Side-chain edits in a nanobody designed against a bacterial MoaD/ThiS family protein

The target was a bacterial MoaD/ThiS family protein with the sequence: MLCATSACRQLVSDRILRTAAPISRTRRLFSKRASSASNFFPSITFHLPTALRRYSGGLADLPVSAATVRAALLELGKSQPALYRNLCDETGALRRHLNVFVNSDHMRDRSGLDTPLSDGDVLTILAAVSGG

The starting nanobody, numbered sequentially along its chain, was: QVQLQESGGGLVQPGGSLRLSCAASGDLSSFNTVGWYRQAPGHQRELVAVKSSSGGTAYTESVKGRFTISRDNARKMVYLQMNSLKPEDTAVYYCNALKRYYSGGTVEYDHYWGQGTQVTVSS

The two are predicted to dock like this:
Amino acid sequence: MLCATSACRQLVSDRILRTAAPISRTRRLFSKRASSASNFFPSITFHLPTALRRYSGGLADLPVSAATVRAALLELGKSQPALYRNLCDETGALRRHLNVFVNSDHMRDRSGLDTPLSDGDVLTILAAVSGG
Amino acid sequence: QVQLQESGGGLVQPGGSLRLSCAASGDLSSFNTVGWYRQAPGHQRELVAVKSSSGGTAYTESVKGRFTISRDNARKMVYLQMNSLKPEDTAVYYCNALKRYYSGGTVEYDHYWGQGTQVTVSS
Repeated sequence: MLCATSACRQLVSDRILRTAAPISRTRRLFSKRASSASNFFPSITFHLPTALRRYSGGLADLPVSAATVRAALLELGKSQPALYRNLCDETGALRRHLNVFVNSDHMRDRSGLDTPLSDGDVLTILAAVSGG
Repeated sequence: QVQLQESGGGLVQPGGSLRLSCAASGDLSSFNTVGWYRQAPGHQRELVAVKSSSGGTAYTESVKGRFTISRDNARKMVYLQMNSLKPEDTAVYYCNALKRYYSGGTVEYDHYWGQGTQVTVSS
């Protein structure tokens, strides 16, 4: 099975690194990637602040399939038009008091609404703290 | 590791009804949401209905009043009752479940998908 060439050395190194990784962390990260059955666009989830859940029928977690933050917001609007209107204005811009994080990164520290998404990404919506 | 398996799809006339079923291999009460998505040929997968563990529901606008999501935790089943079916409801329907957890102070999700069941509404 194993050979002595440089290609086999790389395959062996990859296997060693996989077996040396912490089982629970690596299995969770690996399982999360493997469990995301994407068609053409990534499967992502909105995590909504309490104040917005009245527009989502009480849901805290809303999964959608989309390649960018902008596309994700538009997909959200197909099932939750009132929620979308509370997130974005008529031009499609995010309302000023809202912050959107892609995982732990604020989207403005990336490409804003054009930030690309990957399977398993979480879009966390938070209201700005008053006085800010 | 939870497995989801859909059934109940088929061919139906416009105005007809179907009930989709989704059998889970594990305890449904551990999921934050269960739901149904659909994908028509040439379209992206879209949310149809979702139900939280606390009972909250959401539906895509085109199915409101016609479709109802429900769950039976004792039988480990999720259902989609589809009434007043239209040709535009033709799609492969997928069962979905989400489990939320926290990792390093952020919210993360495990996604679980079934294999899909075909619904065809012929005019």

All structures and binding effects described here were predicted, and none was measured.

The first candidate carried R100L+H111F, both in CDR3, and once these edits were made, the predicted interaction with the target was severely undermined. Arg100 had lain against the target's His47 and formed a salt bridge with its Asp61, while His111 had packed on the target's Ser43 and hydrogen-bonded to its Thr45. Leucine and phenylalanine can supply neither polar interaction, which may explain why no reliable binding pose emerged.

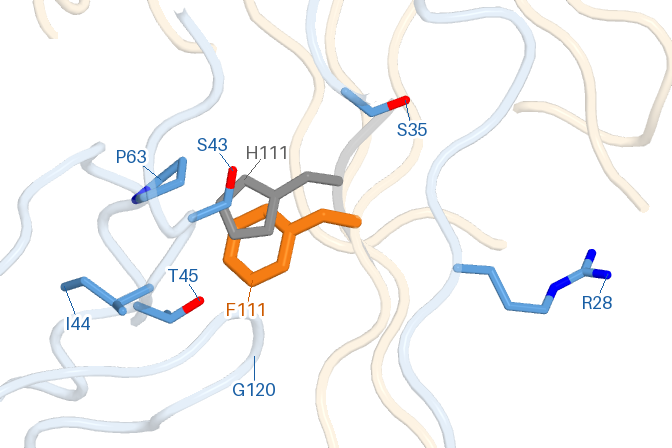
H111F near target Ser43, Ile44 and Thr45, with the old side chain in gray, the new one in orange and target residues in blue. Here and below, any dashes link polar atoms that lie close in one sampled model; a bond that most other predictions lack is treated as absent in the text.

Per the model, binding after T57V in CDR2 moved downward relative to the starting design. Threonine had only grazed the target's Ser56, Gly57 and Leu59, and valine, similar in shape but without the hydroxyl, was equally peripheral. Elsewhere, the binder's Glu61 gained contact with the target's Pro81, while its Val107 left the target's His47. That loss may have mattered more than the local change.

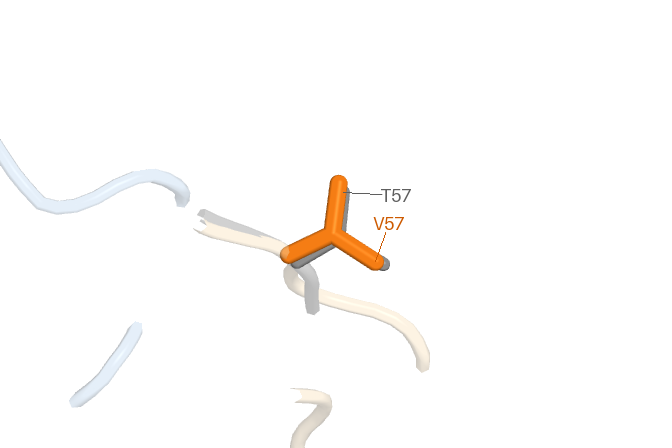
T57V, with no target residue close enough to be drawn.

With T33A+S103D, the binder appeared in the prediction to hold the target far less tightly, and it had no dependable pose. Thr33 in CDR1 had merely brushed the target's Asp61, and Ser103 in CDR3 had made no lasting contact, so the old contacts did not explain the decline.

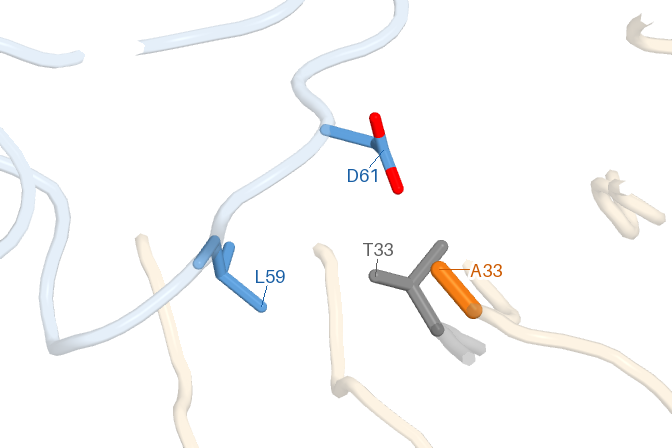
T33A beside target Leu59 and Asp61.

In this binder, the CDR3 edits V107P+E108R+H111Y boosted predicted binding, and all three were carried forward. Pro107 packed on the target's His47 as valine had, and Arg108 lightly touched the target's Asn103, Gly120 and Val122, where glutamate had reached only Val122. Tyr111 kept histidine's contacts with the target's Ser43 and Thr45, and added packing on Ile44 and hydrogen bonds to the backbone of Ile44 and Thr45. The pose shifted, bringing the binder's Thr106 against the target's Asn103 and into a hydrogen bond with its Ser104. A ring bearing a hydroxyl seemed well suited to this exposed target strand, although the gain could not be assigned to one edit.

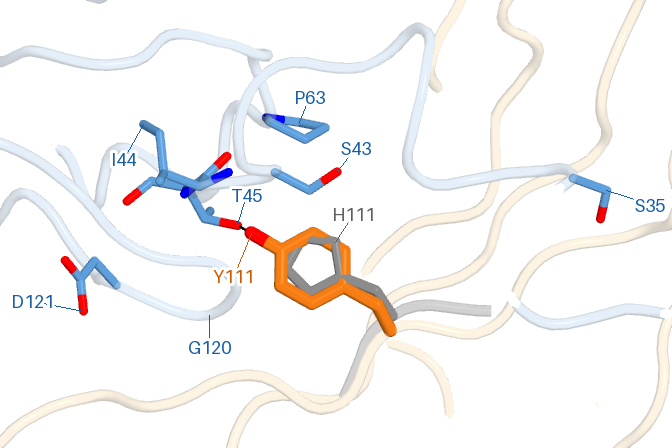
H111Y alongside target Ser43, Ile44 and Thr45.

Once K51L+R100W+P107I was introduced, the modelled interaction was much weaker than in the best design so far, with no credible pose. Lys51 in CDR2 had only skimmed the target's Leu59, but Arg100 and Pro107 had both rested on the target's His47. Tryptophan could not replace the arginine's salt bridge to the target's Asp61, and isoleucine removed proline's constraint on the loop. Either change might have contributed.

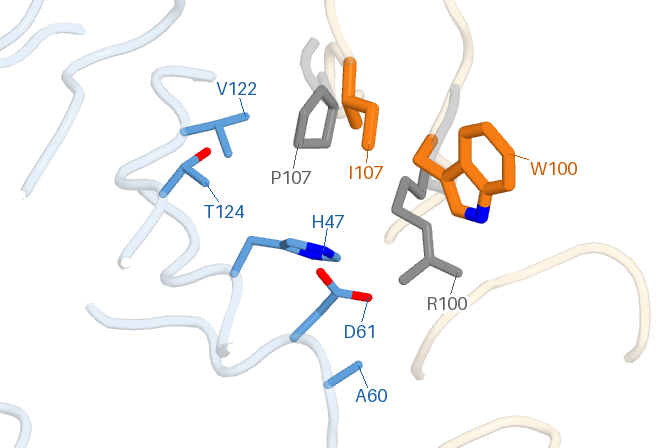
R100W and P107I near target His47, Asp61, Val122 and Thr124.

Per the model, D110Y in CDR3 moved binding downward. Neither aspartate nor tyrosine held a steady contact with the target, so the effect was probably indirect. As the pose shifted, the binder's Val50 gained packing on the target's Pro63, but Thr106 lost its hydrogen bond to the target's Ser104, and Pro107 came away from the target's His47.

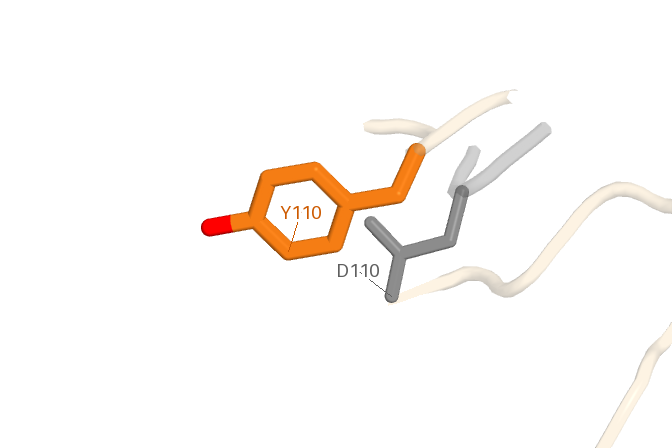
D110Y, with no target residue within drawing distance.

With T33Y+S52Y, the binder was predicted to bind far less tightly and could not be placed with confidence. Thr33 and the CDR2 residue Ser52 had sat at the fringes of the target's Asp61 and Leu59, respectively. Two aromatic rings in place of these small side chains may have crowded that part of the interface.

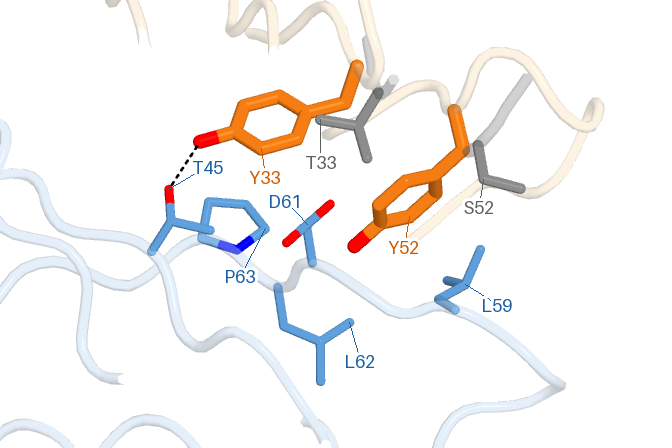
S52Y and T33Y near target Leu59, Asp61, Leu62 and Pro63.

The edits V50M+A58D+Y111I sharply reduced predicted binding and likewise left no trustworthy pose. In CDR2, Val50 had packed on the target's Leu59, and Ala58 had lain loosely beside a patch that included the target's Leu59 and Leu62, a plausibly poor setting for a charge. Isoleucine at binder position 111 also lacked the ring and hydroxyl that tyrosine had presented to the target's Ser43 to Thr45. These possible costs could not be separated.

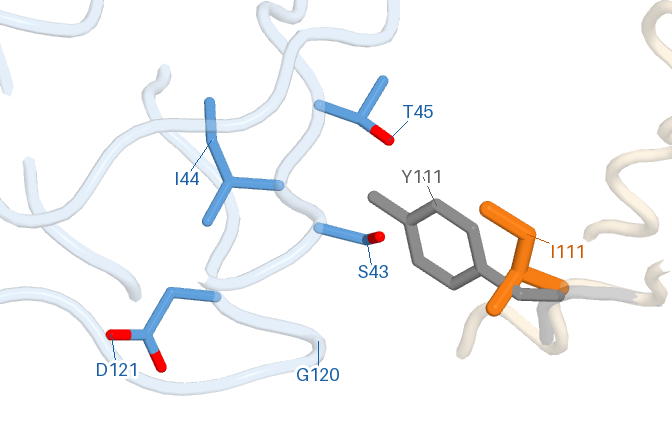
Y111I near target Ser43, Ile44 and Thr45, with the variant laid onto the earlier design's pose.

Once F31M+S54D was made, the predicted interaction was strengthened, and this candidate became the best design so far. Neither position 31 in CDR1 nor position 54 in CDR2 touched the target consistently, before or after. The pose shifted, but no direct contact accounted for the improvement.

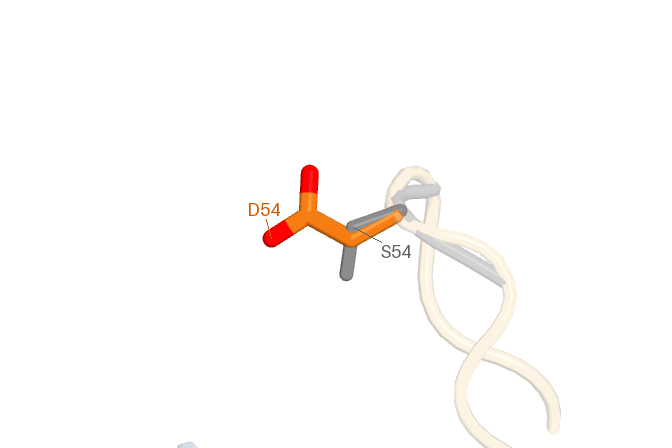
S54D, with the old binder laid onto the new pose and no target residue near enough to be drawn.

Per the model, binding after V50L+D110Y moved upward again, and both edits were kept. Val50 had by then only grazed the target's Leu59 and Leu62, whereas the longer leucine packed on its Leu59 and Pro63. Tyr110 still had no stable partner. The shifted pose cost some contacts: the binder's Tyr37 left the target's Pro63, its Gln44 left the target's Phe41, and its Tyr111 lost the hydrogen bond to the target's Ile44 backbone. Since D110Y alone had been unfavorable, better filling of the hydrophobic patch by leucine was an attractive explanation, but the background had changed and V50L was not tested alone.

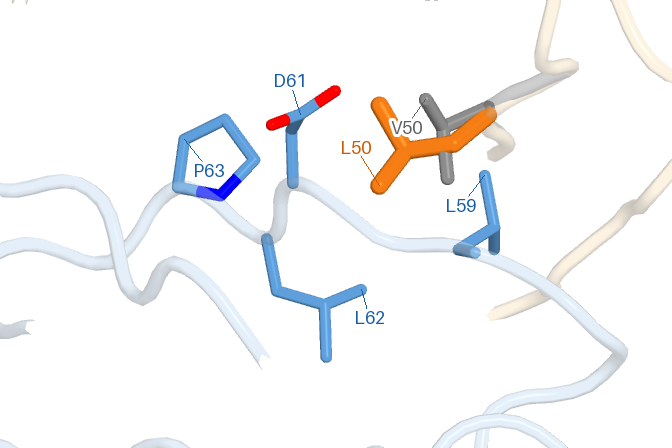
V50L by target Leu59, Leu62 and Pro63, with the old binder laid onto the new pose.

With Y101R+Y111D in CDR3, the modelled binder appeared to bind much less tightly. Binder position 101 made no steady contact as either residue. Tyr111, which in this pose had packed on the target's Gln10 and hydrogen-bonded to its Thr45, gave way to a short, charged aspartate that kept neither contact. The binder shifted, its Gln44 gaining a hydrogen bond to the target's Phe41 backbone and its Thr106 leaving the target's Asn103. Loss of the tyrosine was the more evident suspect.

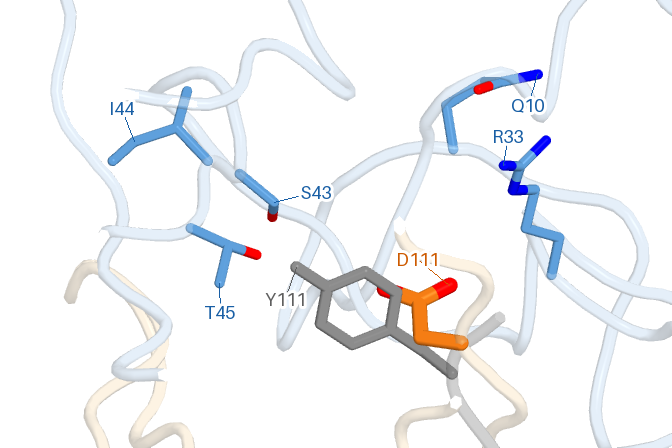
Y111D near target Gln10, Ser43, Ile44 and Thr45.

In this binder, the single CDR3 edit T106W boosted predicted binding and was carried forward. Threonine had packed only on the target's Asn103, whereas tryptophan spread across its Phe101, Asn103, Ser104 and Thr124. The broad indole ring probably covered surface that threonine was too small to reach. The gain came despite a shift in pose that cost the binder's Tyr109 its hydrogen bond to the target's His47.

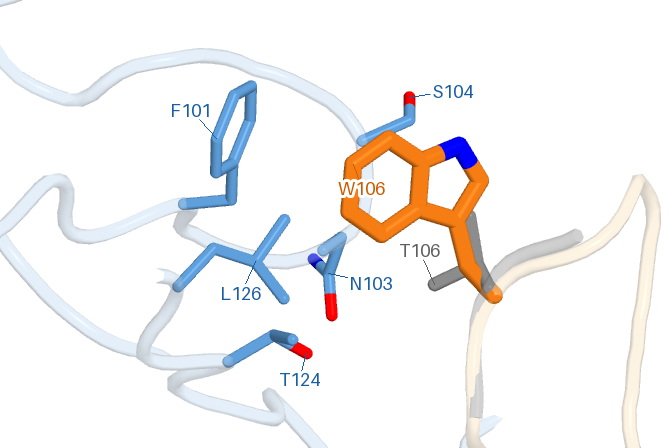
T106W with target Phe101, Asn103, Ser104, Thr124 and Leu126.

Once Y109F+Y110F was made, the predicted interaction stayed about as strong as in the best design so far, which was retained. Phe109 kept tyrosine's packing on the target's Thr45, Asp61 and Val122 but lost the hydrogen bond to Asp61, and Phe110 gave up a contact that Tyr110 had acquired with the target's Cys3. Meanwhile the binder's Tyr37 and Leu50 gained packing on the target's Pro63 and Leu62, respectively. Both hydroxyls thus seemed dispensable, although the new packing may have offset their loss.

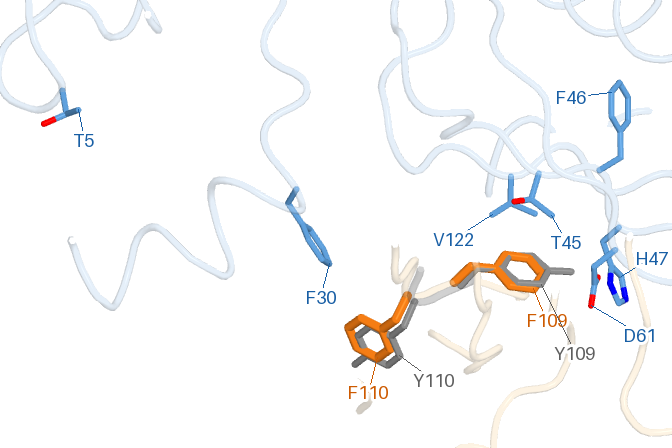
Y109F and Y110F near target Thr45, His47, Asp61 and Val122.

Per the model, binding after L50I+Y109S moved steeply downward. Ile50 kept leucine's contact with the target's Pro63 but not with its Leu59. Ser109 hydrogen-bonded to the target's Thr45 and, backbone to backbone, to its Gly120, but made none of the ring's packing. In the shifted pose, new contacts from the binder's Tyr37, Tyr59 and Leu98 did not compensate, suggesting that the packing lost at one or both edited positions had been worth more.

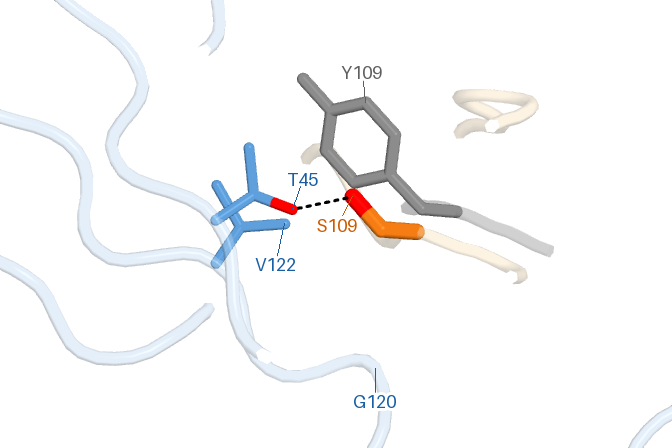
Y109S near target Thr45, Gly120 and Val122, with the old binder laid onto the new pose.

With T33K+Y59L+Y110F, the binder was expected to bind far less tightly. Lys33 formed a salt bridge with the target's Asp61, which threonine had hardly reached, and Arg100 gained packing on the same residue. Binder position 59 in CDR2 remained marginal to the target's Ser79, and Phe110 again lost the target's Cys3. The pose shifted and the binder's Leu98 left the target's Pro63. The cause was unclear, but an added salt bridge had not ensured an improvement.

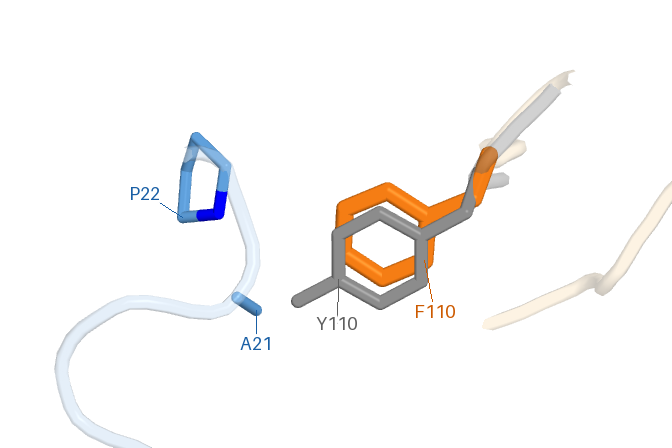
Y110F with target Ala21 and Pro22, the old binder laid onto the new pose.

Made alone, Y109D greatly reduced predicted binding. Aspartate still touched the target's Val122 and hydrogen-bonded to its Thr45 and Gly120, but lost the packing on Thr45 and all contact with Asp61. As the pose shifted, the binder's Arg108 gained interactions that included a salt bridge to the target's Asp121. However, Trp106 left the target's Thr124, Pro107 left its His47, and the binder's Thr57 lost a backbone hydrogen bond to the target's Gly57. Charge repulsion from the target's Asp61 may have contributed, but the results with phenylalanine and serine pointed more simply to a need for the ring.

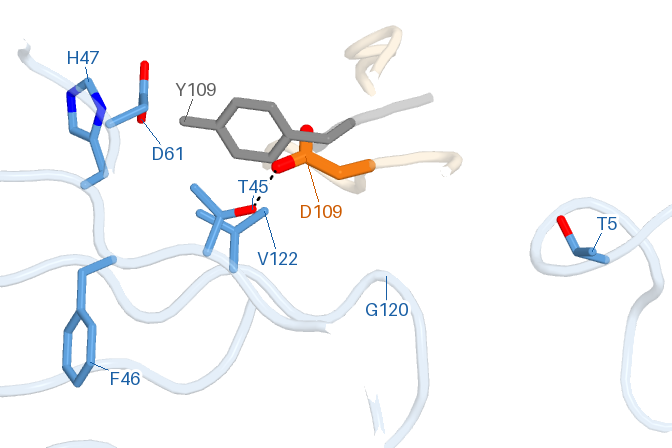
Y109D near target Thr45, His47, Asp61, Gly120 and Val122.

The best design overall was the candidate that introduced T106W. It carried F31M+V50L+S54D+T106W+V107P+E108R+D110Y+H111Y, had a confidently modelled interface and was predicted to bind far better than the starting nanobody. Its sequence was: QVQLQESGGGLVQPGGSLRLSCAASGDLSSMNTVGWYRQAPGHQRELVALKSSDGGTAYTESVKGRFTISRDNARKMVYLQMNSLKPEDTAVYYCNALKRYYSGGWPRYYYYWGQGTQVTVSS

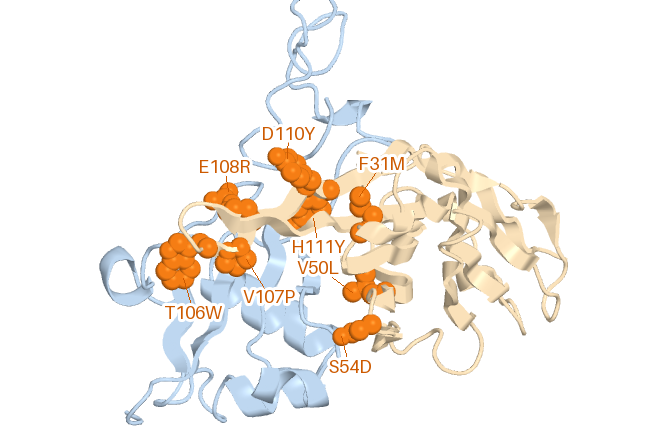
The whole final complex, with the target in pale blue, the binder in pale orange and side chains that differ from the start as orange spheres.

Taken together, the predictions favored a binder that laid large CDR3 side chains across the target's strands. The clearest preferences were tryptophan at binder position 106, over the target's Phe101 and Thr124, and an aromatic ring at 109, against its Thr45, Asp61 and Val122. Evidence from combined edits supported a hydrogen-bonding ring at 111 for the target's Thr45, arginine at 100 for its Asp61, and leucine at 50 for its Leu59 and Pro63. Pro107 on the target's His47, Arg108 hydrogen-bonded to its Asn103 and Gly120, and framework packing on its Phe40 to Pro42 rounded out the main contacts.

The predictions disfavored small polar or acidic residues at binder position 109, and every combination that replaced Arg100, altered Thr33 or put a nonpolar or acidic residue at 111. New hydrogen bonds and salt bridges did not rescue candidates that had given up broad packing. Even positions away from the target could change the pose, so the contacts elsewhere in the interface deserved as much attention as those of the edited residue.